# Mutation trials on a minibinder against a DUF4232 protein

The target is a DUF4232 domain-containing protein from Allokutzneria.

Target sequence: MRVALVAVALLLSACTSAPPPPPPPPSVPEPCMKVTTGIVDAALGFRQMGLELANCGGKPFEVNGYPVVKFFDAEGNLLDLTVGHSATDDPGAKPLTIKPGERLVSHLSWRNTVTGIDRVPYTATALEIAPLEGVPGQKIDPRTTLDLGNTSRVDVTAWMPRT

Starting binder, 63 residues: REIDYDKLMEKLNSKQMRKFLRGSQKEIDELLEVVWELVKDEAKAKGFTKEEFIEEVLKNLKQ

A model of the two together, with the target as the first chain:
């Protein structure tokens, strides 16, 4: 006579409460503004580099102004140059609403002209770009060297709709 | 003899400037006809023919 004792092992399925899920990643600050740079277009000593401002957050926000741009050399020195508004291409700042995932555009333009012998030409390898005046600057690798010449001038446009 | 590209580019409007930056070869060729008419007195004074001027500009286009 074989009596099979089926031991019902009470699996204490624990309901071990699974460890609490890790906290969600920190939410993105609002407004979330991401600046990126495009390629440098060139013709006849003229240079133009596109800028994009993305709404990386979950809420629309208004943009009315210009990117604030600083240029740095390979040694990390801030280059002493004037960033002014483009006389030919700047439409002027106006209030724009950016929905989540939308982008605005701007561009930087300059000439790589070297005039005279007493001013050393600038070469930039890094940027710091604030989306707007009073917003923290973002460190940007332009992925190329920027041949700024020695005119000490770069032109910028207001943020404008993509076309 | 040399072309003053800064002075040349100062004569262009935004639309023309963008053609040099991103235009097709056809658009650039057409623009160079217009540019010649703007600068021909100065270019001839430096000894350029039209063909030499256009060829020199195209040679330096991507600078």
């Amino acid at each position: 006579m074989r009596v099979a004792l089926v031991a019902v092992a009470l699996l204490l399925s624990a309901c071990t409460s699974a460890p609490p899920p890790p906290p969600p990643p920190p939410s993105v600050p609002e407004p979330c503004m991401k600046v990126t740079t495009g390629i440098v277009d060139a013709a006849l000593g003229f240079r133009q580099m596109g800028l994009e401002l993305a709404n990386c957050g979950g809420k629309p926000f208004e943009v009315n102004g210009y990117p604030v741009v600083k240029f740095f050399d390979a040694e990390g020195n801030l280059l002493d140059l004037t960033v002014g508004h483009s006389a030919t291409d700047d439409p002027g700042a106006k209030p724009l609403t950016i929905k989540p995932g939308e982008r605005l555009v701007s561009h930087l333009s300059w000439r790589n002209t070297v005039t005279g012998i007493d001013r050393v030409p600038y070469t930039a390898t890094a940027l710091e770009i604030a989306p707007l005046e009073g917003v923290p600057g973002q460190k940007i690798d332009p992925r190329t060297t920027l041949d700024l010449g020695n005119t000490s001038r770069v032109d910028v446009t207001a943020w404008m709709p993509r076309t | 003899r040399e072309i003053d590209y800064d002075k040349l580019m100062e004569k262009l409007n935004s639309k023309q400037m963008r053609k040099f930056l991103r235009g097709s070869q056809k658009e650039i060729d057409e623009l160079l006809e217009v540019v010649w008419e703007l600068v021909k007195d100065e270019a001839k004074a430096k000894g350029f023919t039209k063909e030499e001027f256009i060829e020199e500009v195209l040679k330096n286009l991507k600078q």

All structures and binding outcomes here are computational predictions, not experimental measurements.

## Trial 1: M9Y, R18K, L21I, N60Y

The predicted verdict on M9Y, R18K, L21I and N60Y in the binder: binding is much worse. In the starting design, Met9 rests on target Phe46, and Leu21 lies against target Asp41, Ala42, Phe46 and Gln48. Binder Asn60 only grazes the target, and Arg18 has no stable partner there. Reshaping both Phe46 contacts may spoil the fit, but the mutant has no reliable pose to show this. The starting design remains the parent, the best design so far and the base for each trial.

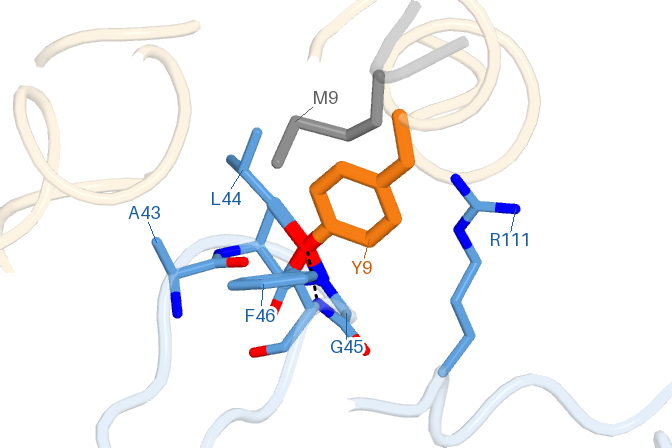
M9Y near target Leu44, Phe46 and Arg111, with the old side chain gray, the new one orange and target residues blue. The close-ups each come from a single predicted structure, whose polar contacts are dashed; the discussion ignores those that don't recur across predictions.

## Trial 2: R22H, N60Y

Applied to the parent, R22H with N60Y strongly disfavors predicted binding. The binder's loop residue Arg22 forms a salt bridge with target Asp41, which a shorter, mostly neutral histidine is unlikely to keep. Tyrosine adds bulk where binder Asn60 brushes target Leu44. The mutant cannot be placed with confidence, and neither mutation can be blamed alone.

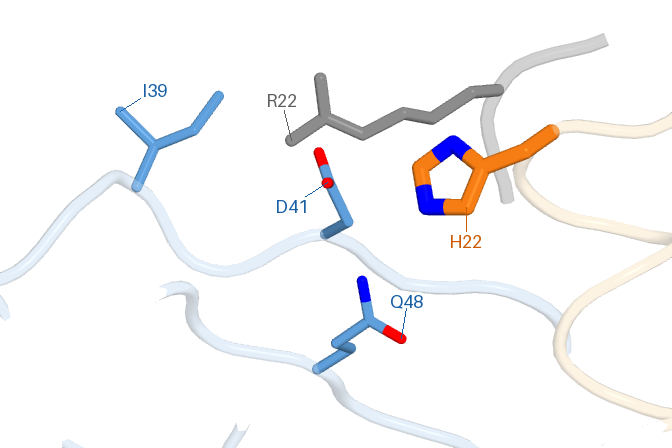
R22H beside target Ile39, Asp41 and Gln48.

## Trial 3: E10Q, L21D, R22E, L61I

The binder is altered by E10Q, L21D, R22E and L61I, and its modelled grip on the target loosens greatly. No dependable pose emerges. L21D would put a negative charge against target Phe46 and the already acidic Asp41, a plausible cost. L61I also reshapes a side chain resting on target Leu44, and R22E removes the salt bridge, while binder Glu10 has no steady contact to lose. These effects cannot be separated here.

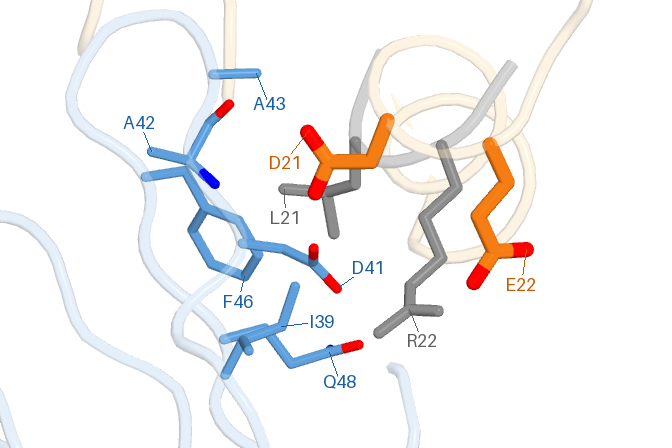
L21D and R22E laid onto the parent's pose, near target Asp41, Phe46 and Gln48.

## Trial 4: V57W

Bearing V57W, the binder is predicted to bind the target far less strongly. Val57, in the binder's fourth helix, sits against target Leu44, as do binder Tyr5, Phe20 and Leu61. With tryptophan there, the complex has no well-defined arrangement. Both side chains are hydrophobic, so size is the likely problem: the indole ring probably overfills the space around Leu44.

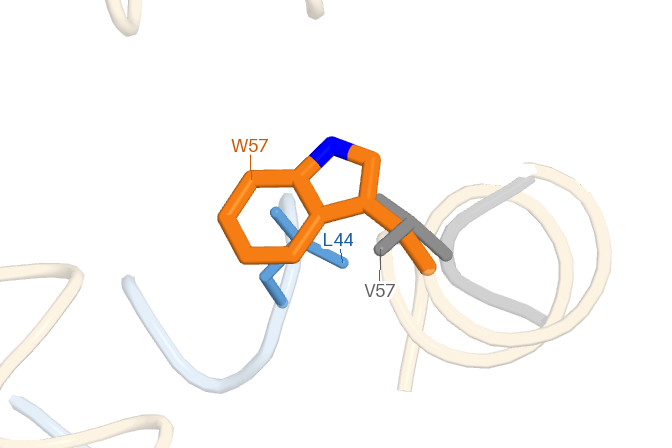
V57W laid onto the parent's pose, next to target Leu44.

## Trial 5: K11R, M17K, L21I, Q25L

In the mutant with K11R, M17K, L21I and Q25L, computed target binding is sharply diminished. Binder Lys11 and Gln25 make no lasting target contact, whereas Met17 and Leu21 both touch target Phe46. A charged lysine and a β-branched isoleucine may suit that ring poorly, although the mutant's pose is too uncertain to tell.

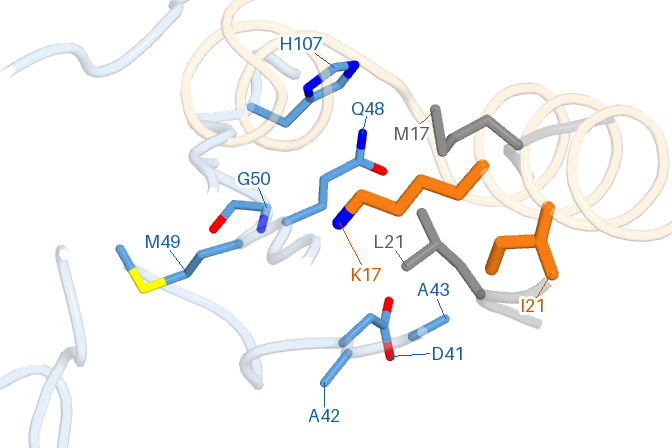
L21I and M17K laid onto the parent's pose, near target Asp41, Ala43, Gln48 and His107.

## Trial 6: R22E

According to the prediction, R22E makes the binder better at holding the target. The salt bridge to target Asp41 disappears, Glu22 hydrogen-bonds to target Gln48, and the pose shifts. Binder Met9 gains contact with target Gly45 and Arg111, including a backbone hydrogen bond to the latter. Binder Asp6 loses its salt bridge to Arg111 and its hydrogen bond to target Thr113. The gain may therefore come from the new seating as a whole. This mutant becomes the parent.

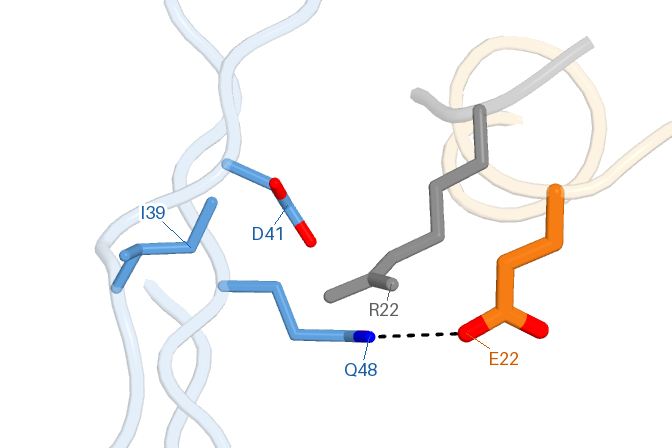
R22E with target Ile39, Asp41 and Gln48.

## Trial 7: M9F

The computed verdict on M9F in this parent: binding worsens greatly. Binder Met9 reaches target Leu44, Gly45, Phe46 and Arg111. Phe9 keeps Leu44, Gly45 and the backbone hydrogen bond to Arg111, but no longer packs against Phe46 or Arg111. In this setting, a rigid ring seems unable to follow the surface as flexible methionine does. The R22E design stays the parent.

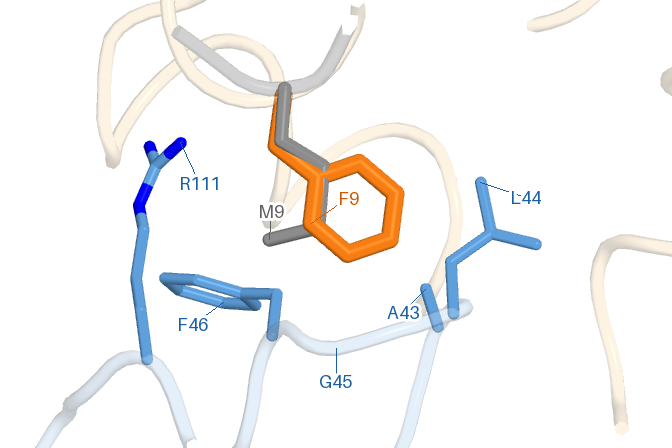
M9F among target Leu44, Gly45, Phe46 and Arg111.

## Trial 8: F20V, L21M

Introduced into the parent, F20V and L21M heavily disfavor modelled binding. Binder Phe20 only skims target Ala43 in the parent, while Leu21 is nestled among target Asp41, Ala42, Ala43, Phe46 and Gln48. The mutant finds no convincing pose. Methionine may fill the leucine's site less well, or the smaller valine may weaken the binder's own packing.

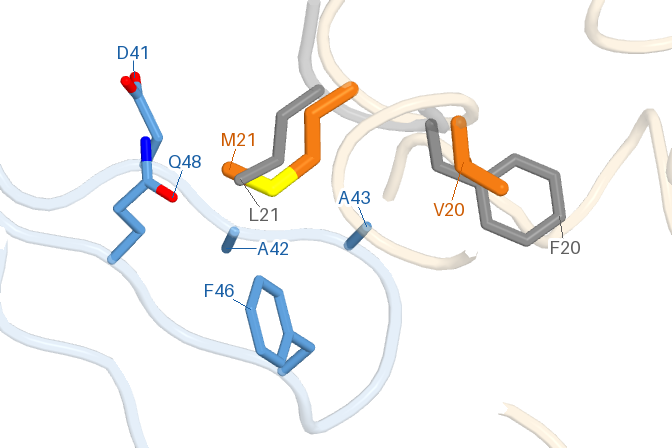
L21M and F20V near target Asp41, Ala43, Phe46 and Gln48.

## Trial 9: M17A, R18K

M17A and R18K alter the binder's second helix, and its predicted grip becomes much looser. Ala17 still touches target Phe46 but loses methionine's reach to Ala43. Lys18 keeps arginine's contact with Phe46 and salt bridge to target Asp89, and trades packing on target Gln48 for a hydrogen bond. Other contacts rearrange, with binder Ser14 leaving Phe46. Thinner cover over that ring is a reasonable explanation, though neither mutation is isolated.

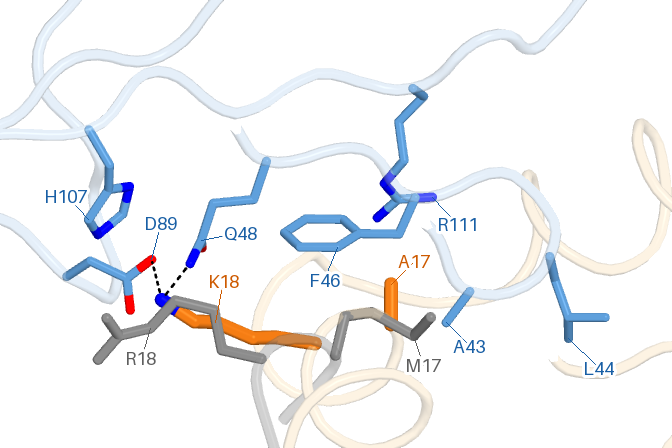
R18K and M17A with target Ala43, Phe46, Gln48 and Asp89.

## Trial 10: F20M, L61Y

Carrying F20M and L61Y, the binder is expected to bind much less strongly. Met20 now meets target Leu44, and Tyr61 keeps leucine's packing and backbone hydrogen bond with Leu44 while adding target Ala43. Farther away, binder Met9 loses target Gly45 and Arg111, and binder Asp6 returns to target Arg111 and Thr113. The local contacts do not explain the loss, but the partial reversal of the R22E rearrangement might.

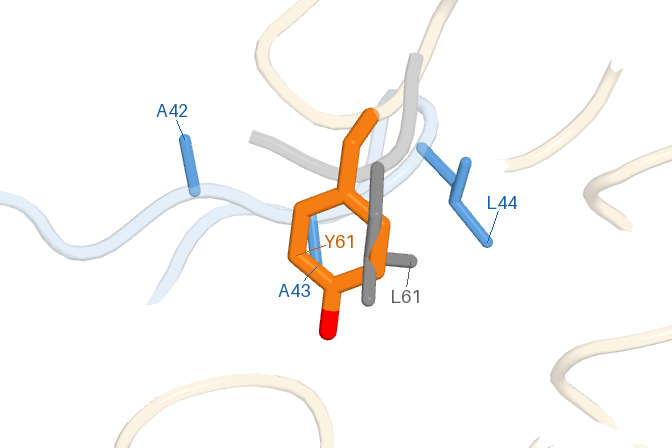
L61Y beside target Ala42, Ala43 and Leu44.

## Trial 11: E10D, L12S

For the E10D and L12S mutant, predicted target binding is greatly diminished. In the parent, Glu10 lightly touches target Arg111, and Leu12 makes a backbone hydrogen bond to it. The mutant has no trustworthy pose. A backbone bond does not itself require leucine, so any harm from serine may be indirect, through the shape of the binder's loop.

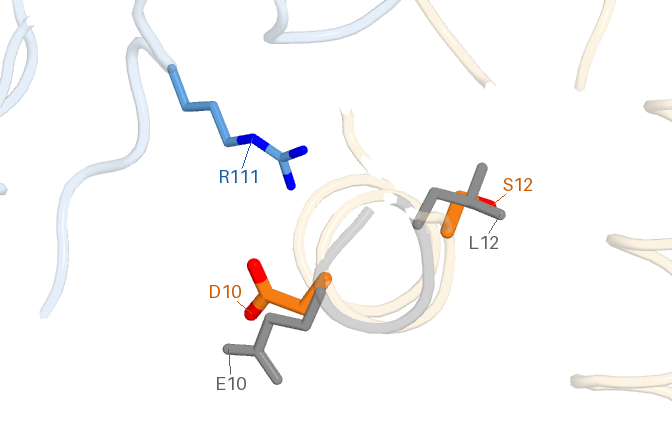
L12S and E10D laid onto the parent's pose, near target Arg111.

## Trial 12: L12M, F20Y

The prediction is that L12M and F20Y make the binder far worse at holding the target. Neither original side chain does much at the parent's interface: Leu12 has only its backbone bond to target Arg111, and Phe20 just reaches target Ala43. The mutant cannot be positioned reliably, and these contacts do not explain why such conservative changes cost so much.

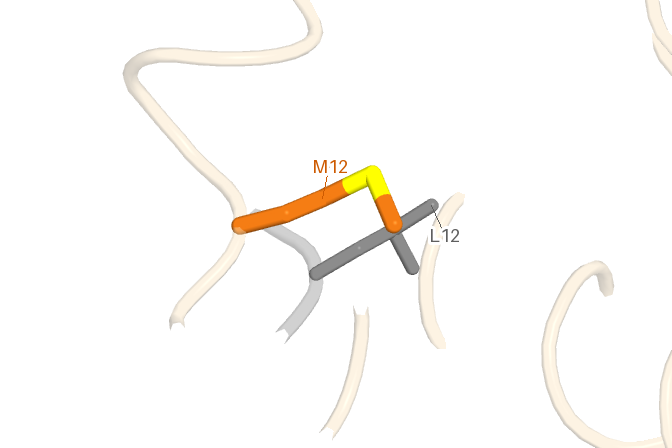
L12M, with no target residue close enough to be drawn.

## Trial 13: D6P, R18I

The modelled verdict on D6P and R18I: binding is much worse. Pro6, like Asp6, only grazes target Thr113. Ile18 still touches target Phe46 and Asp89, but loses arginine's contact with target Gln48 and its salt bridge to Asp89. The missing charge pair could be responsible, as could strain from proline in the binder's first helix.

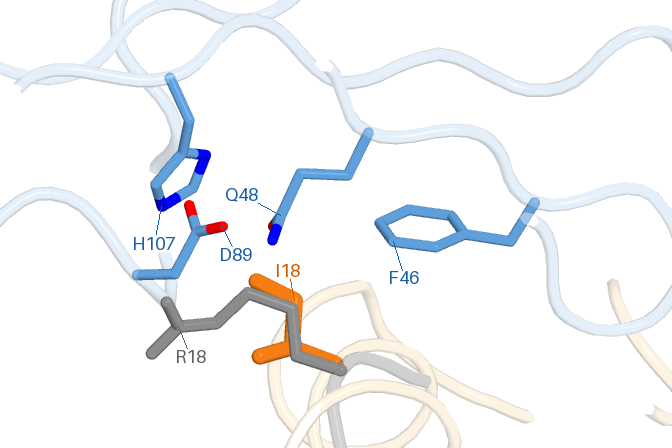
R18I among target Phe46, Gln48, Asp89 and His107.

## Trial 14: D6G, L12F, E22D, L61E

Applied together to the parent, D6G, L12F, E22D and L61E strongly disfavor computed binding. The pose is unresolved, and there are several possible causes. Glu61 would bring charge against hydrophobic target Leu44, and Asp22 may be too short to reach target Gln48. Within the binder, Gly6 could loosen the first helix and Phe12 could crowd the following loop.

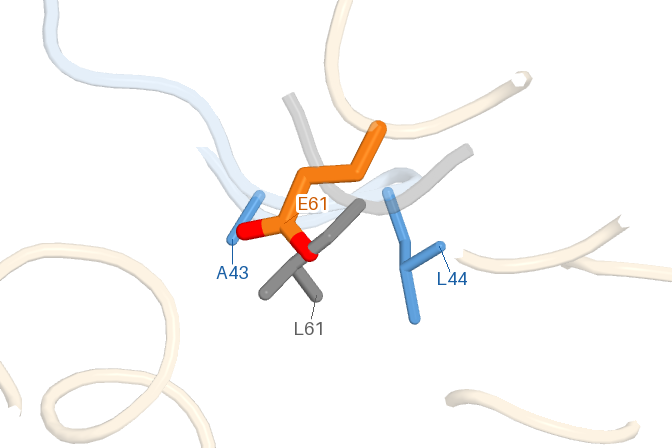
L61E next to target Ala43 and Leu44.

## Trial 15: K15R, L21N

The binder takes on K15R and L21N, and its predicted hold slackens greatly. K15R preserves the charge of a residue lying against target Thr88. L21N puts a polar amide where leucine meets target Ala42, Ala43 and Phe46, making it the likelier cause, though there is no credible mutant pose to check.

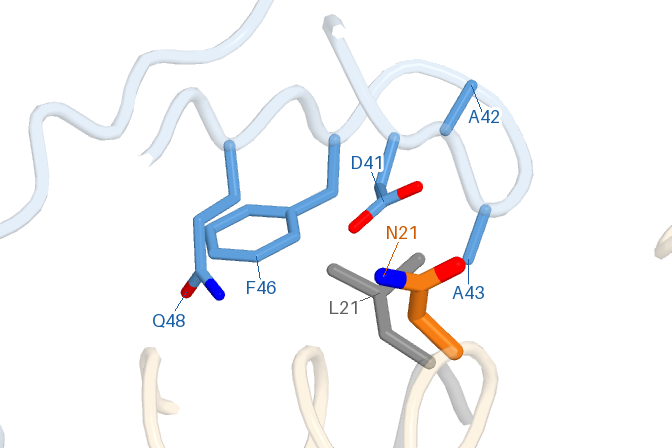
L21N laid onto the parent's pose, near target Ala42, Ala43, Phe46 and Gln48.

## Trial 16: N13S

With N13S, the binder is computed to bind far less strongly. Its loop residue Asn13 leans on target Thr88. The shorter serine loses that contact and only brushes target Arg111, while binder Ser14 gains a hydrogen bond to Arg111. In this parent, the new bond apparently does not make up for the lost packing.

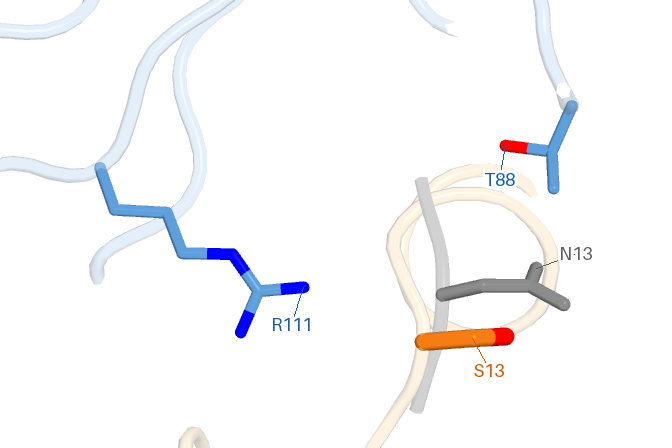
N13S with target Thr88 and Arg111.

## Trial 17: M9F, N13S, M17I, E22R

According to the prediction, M9F, N13S, M17I and E22R make the binder better at holding the target. The pose shifts: restored Arg22 pairs with target Asp41, and binder Asp6 regains its salt bridge to target Arg111 and hydrogen bond to Thr113. Phe9 spans target Leu44 and Phe46, Ile17 rests on Phe46, and Ser13 has no steady target contact. The backbone bonds from binder positions 9 and 12 to Arg111 are lost.

M9F and N13S each do badly alone in the same parent, so their effects depend on context. The shifted pose plausibly accommodates the ring and makes the Asn13 contact unnecessary. This mutant becomes the parent.

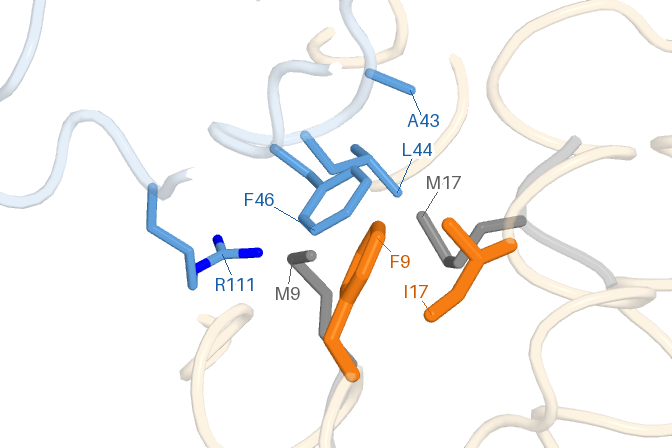
M9F and M17I near target Leu44, Phe46 and Arg111, with the old binder laid onto the new pose.

## Trial 18: S14N, L61M

The predicted verdict on S14N and L61M: binding worsens greatly. Asn14 keeps serine's hydrogen bonds to target Asp89 and the Thr88 backbone, and adds packing on Asp89. Met61 still touches target Leu44 but loses the backbone-to-backbone hydrogen bond with it. That bond is the most visible loss and a possible cause, although S14N may contribute. The parent is unchanged.

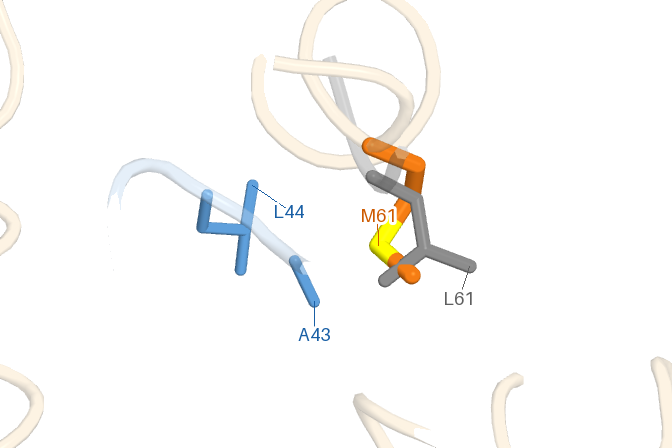
L61M beside target Ala43 and Leu44.

## Trial 19: K19I, R22M

Applied to the parent, K19I with R22M favors predicted binding. Binder position 19 has no steady target contact before or after, and Met22 gives up the salt bridge, scarcely reaching target Asp41. Binder Ser14 exchanges its hydrogen bonds to target Thr88 and Asp89 for packing against them. These contacts do not account for the gain, and neither mutation can take the credit alone. Both are carried forward.

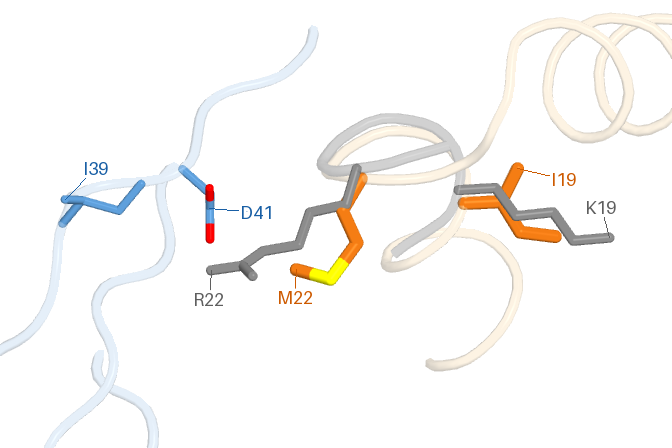
R22M and K19I with target Ile39 and Asp41.

## The design with M9F, N13S, M17I, K19I and R22M

The trial 19 mutant is the best design overall. It is predicted to bind far better than the start, with a confidently modelled interface.

Final sequence: REIDYDKLFEKLSSKQIRIFLMGSQKEIDELLEVVWELVKDEAKAKGFTKEEFIEEVLKNLKQ

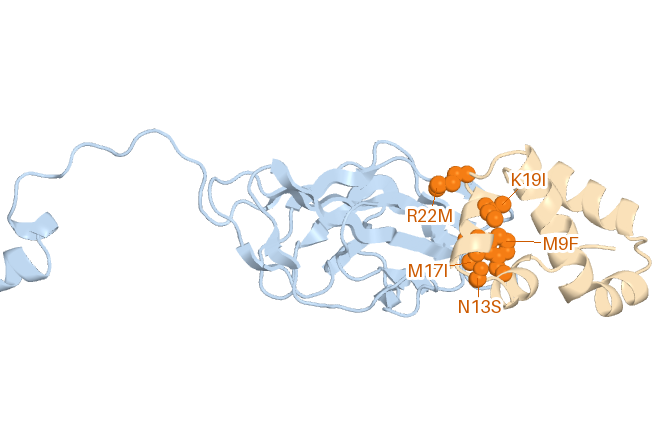
The final complex, with the target pale blue, the binder pale orange and side chains that differ from the start as orange spheres.

## What this target wants from a binder

The predictions favor closely fitted hydrophobic cover over target Leu44 and Phe46. Binder Tyr5, Phe9, Phe20, Val57 and Leu61 surround Leu44, while Phe9, Ile17 and Leu21 cover Phe46. Polar contacts border this patch: acidic binder Asp6 engages target Arg111 and Thr113, and small Ser14 sits against target Thr88 and Asp89. Binder Leu61 and Gln63 make backbone hydrogen bonds with Leu44, and Gln63 also with target Gly45 and Arg47.

Binder position 22 needs no particular charge, since glutamate, arginine and methionine each appear in an improved design. Position 9 takes methionine or phenylalanine, apparently depending on the pose and its neighbors.

The predictions argue against a bulky ring at binder position 57. Less directly, because these mutations come only in combinations, they disfavor lysine or alanine at 17 and the replacement of Phe20, Leu21 or Leu61.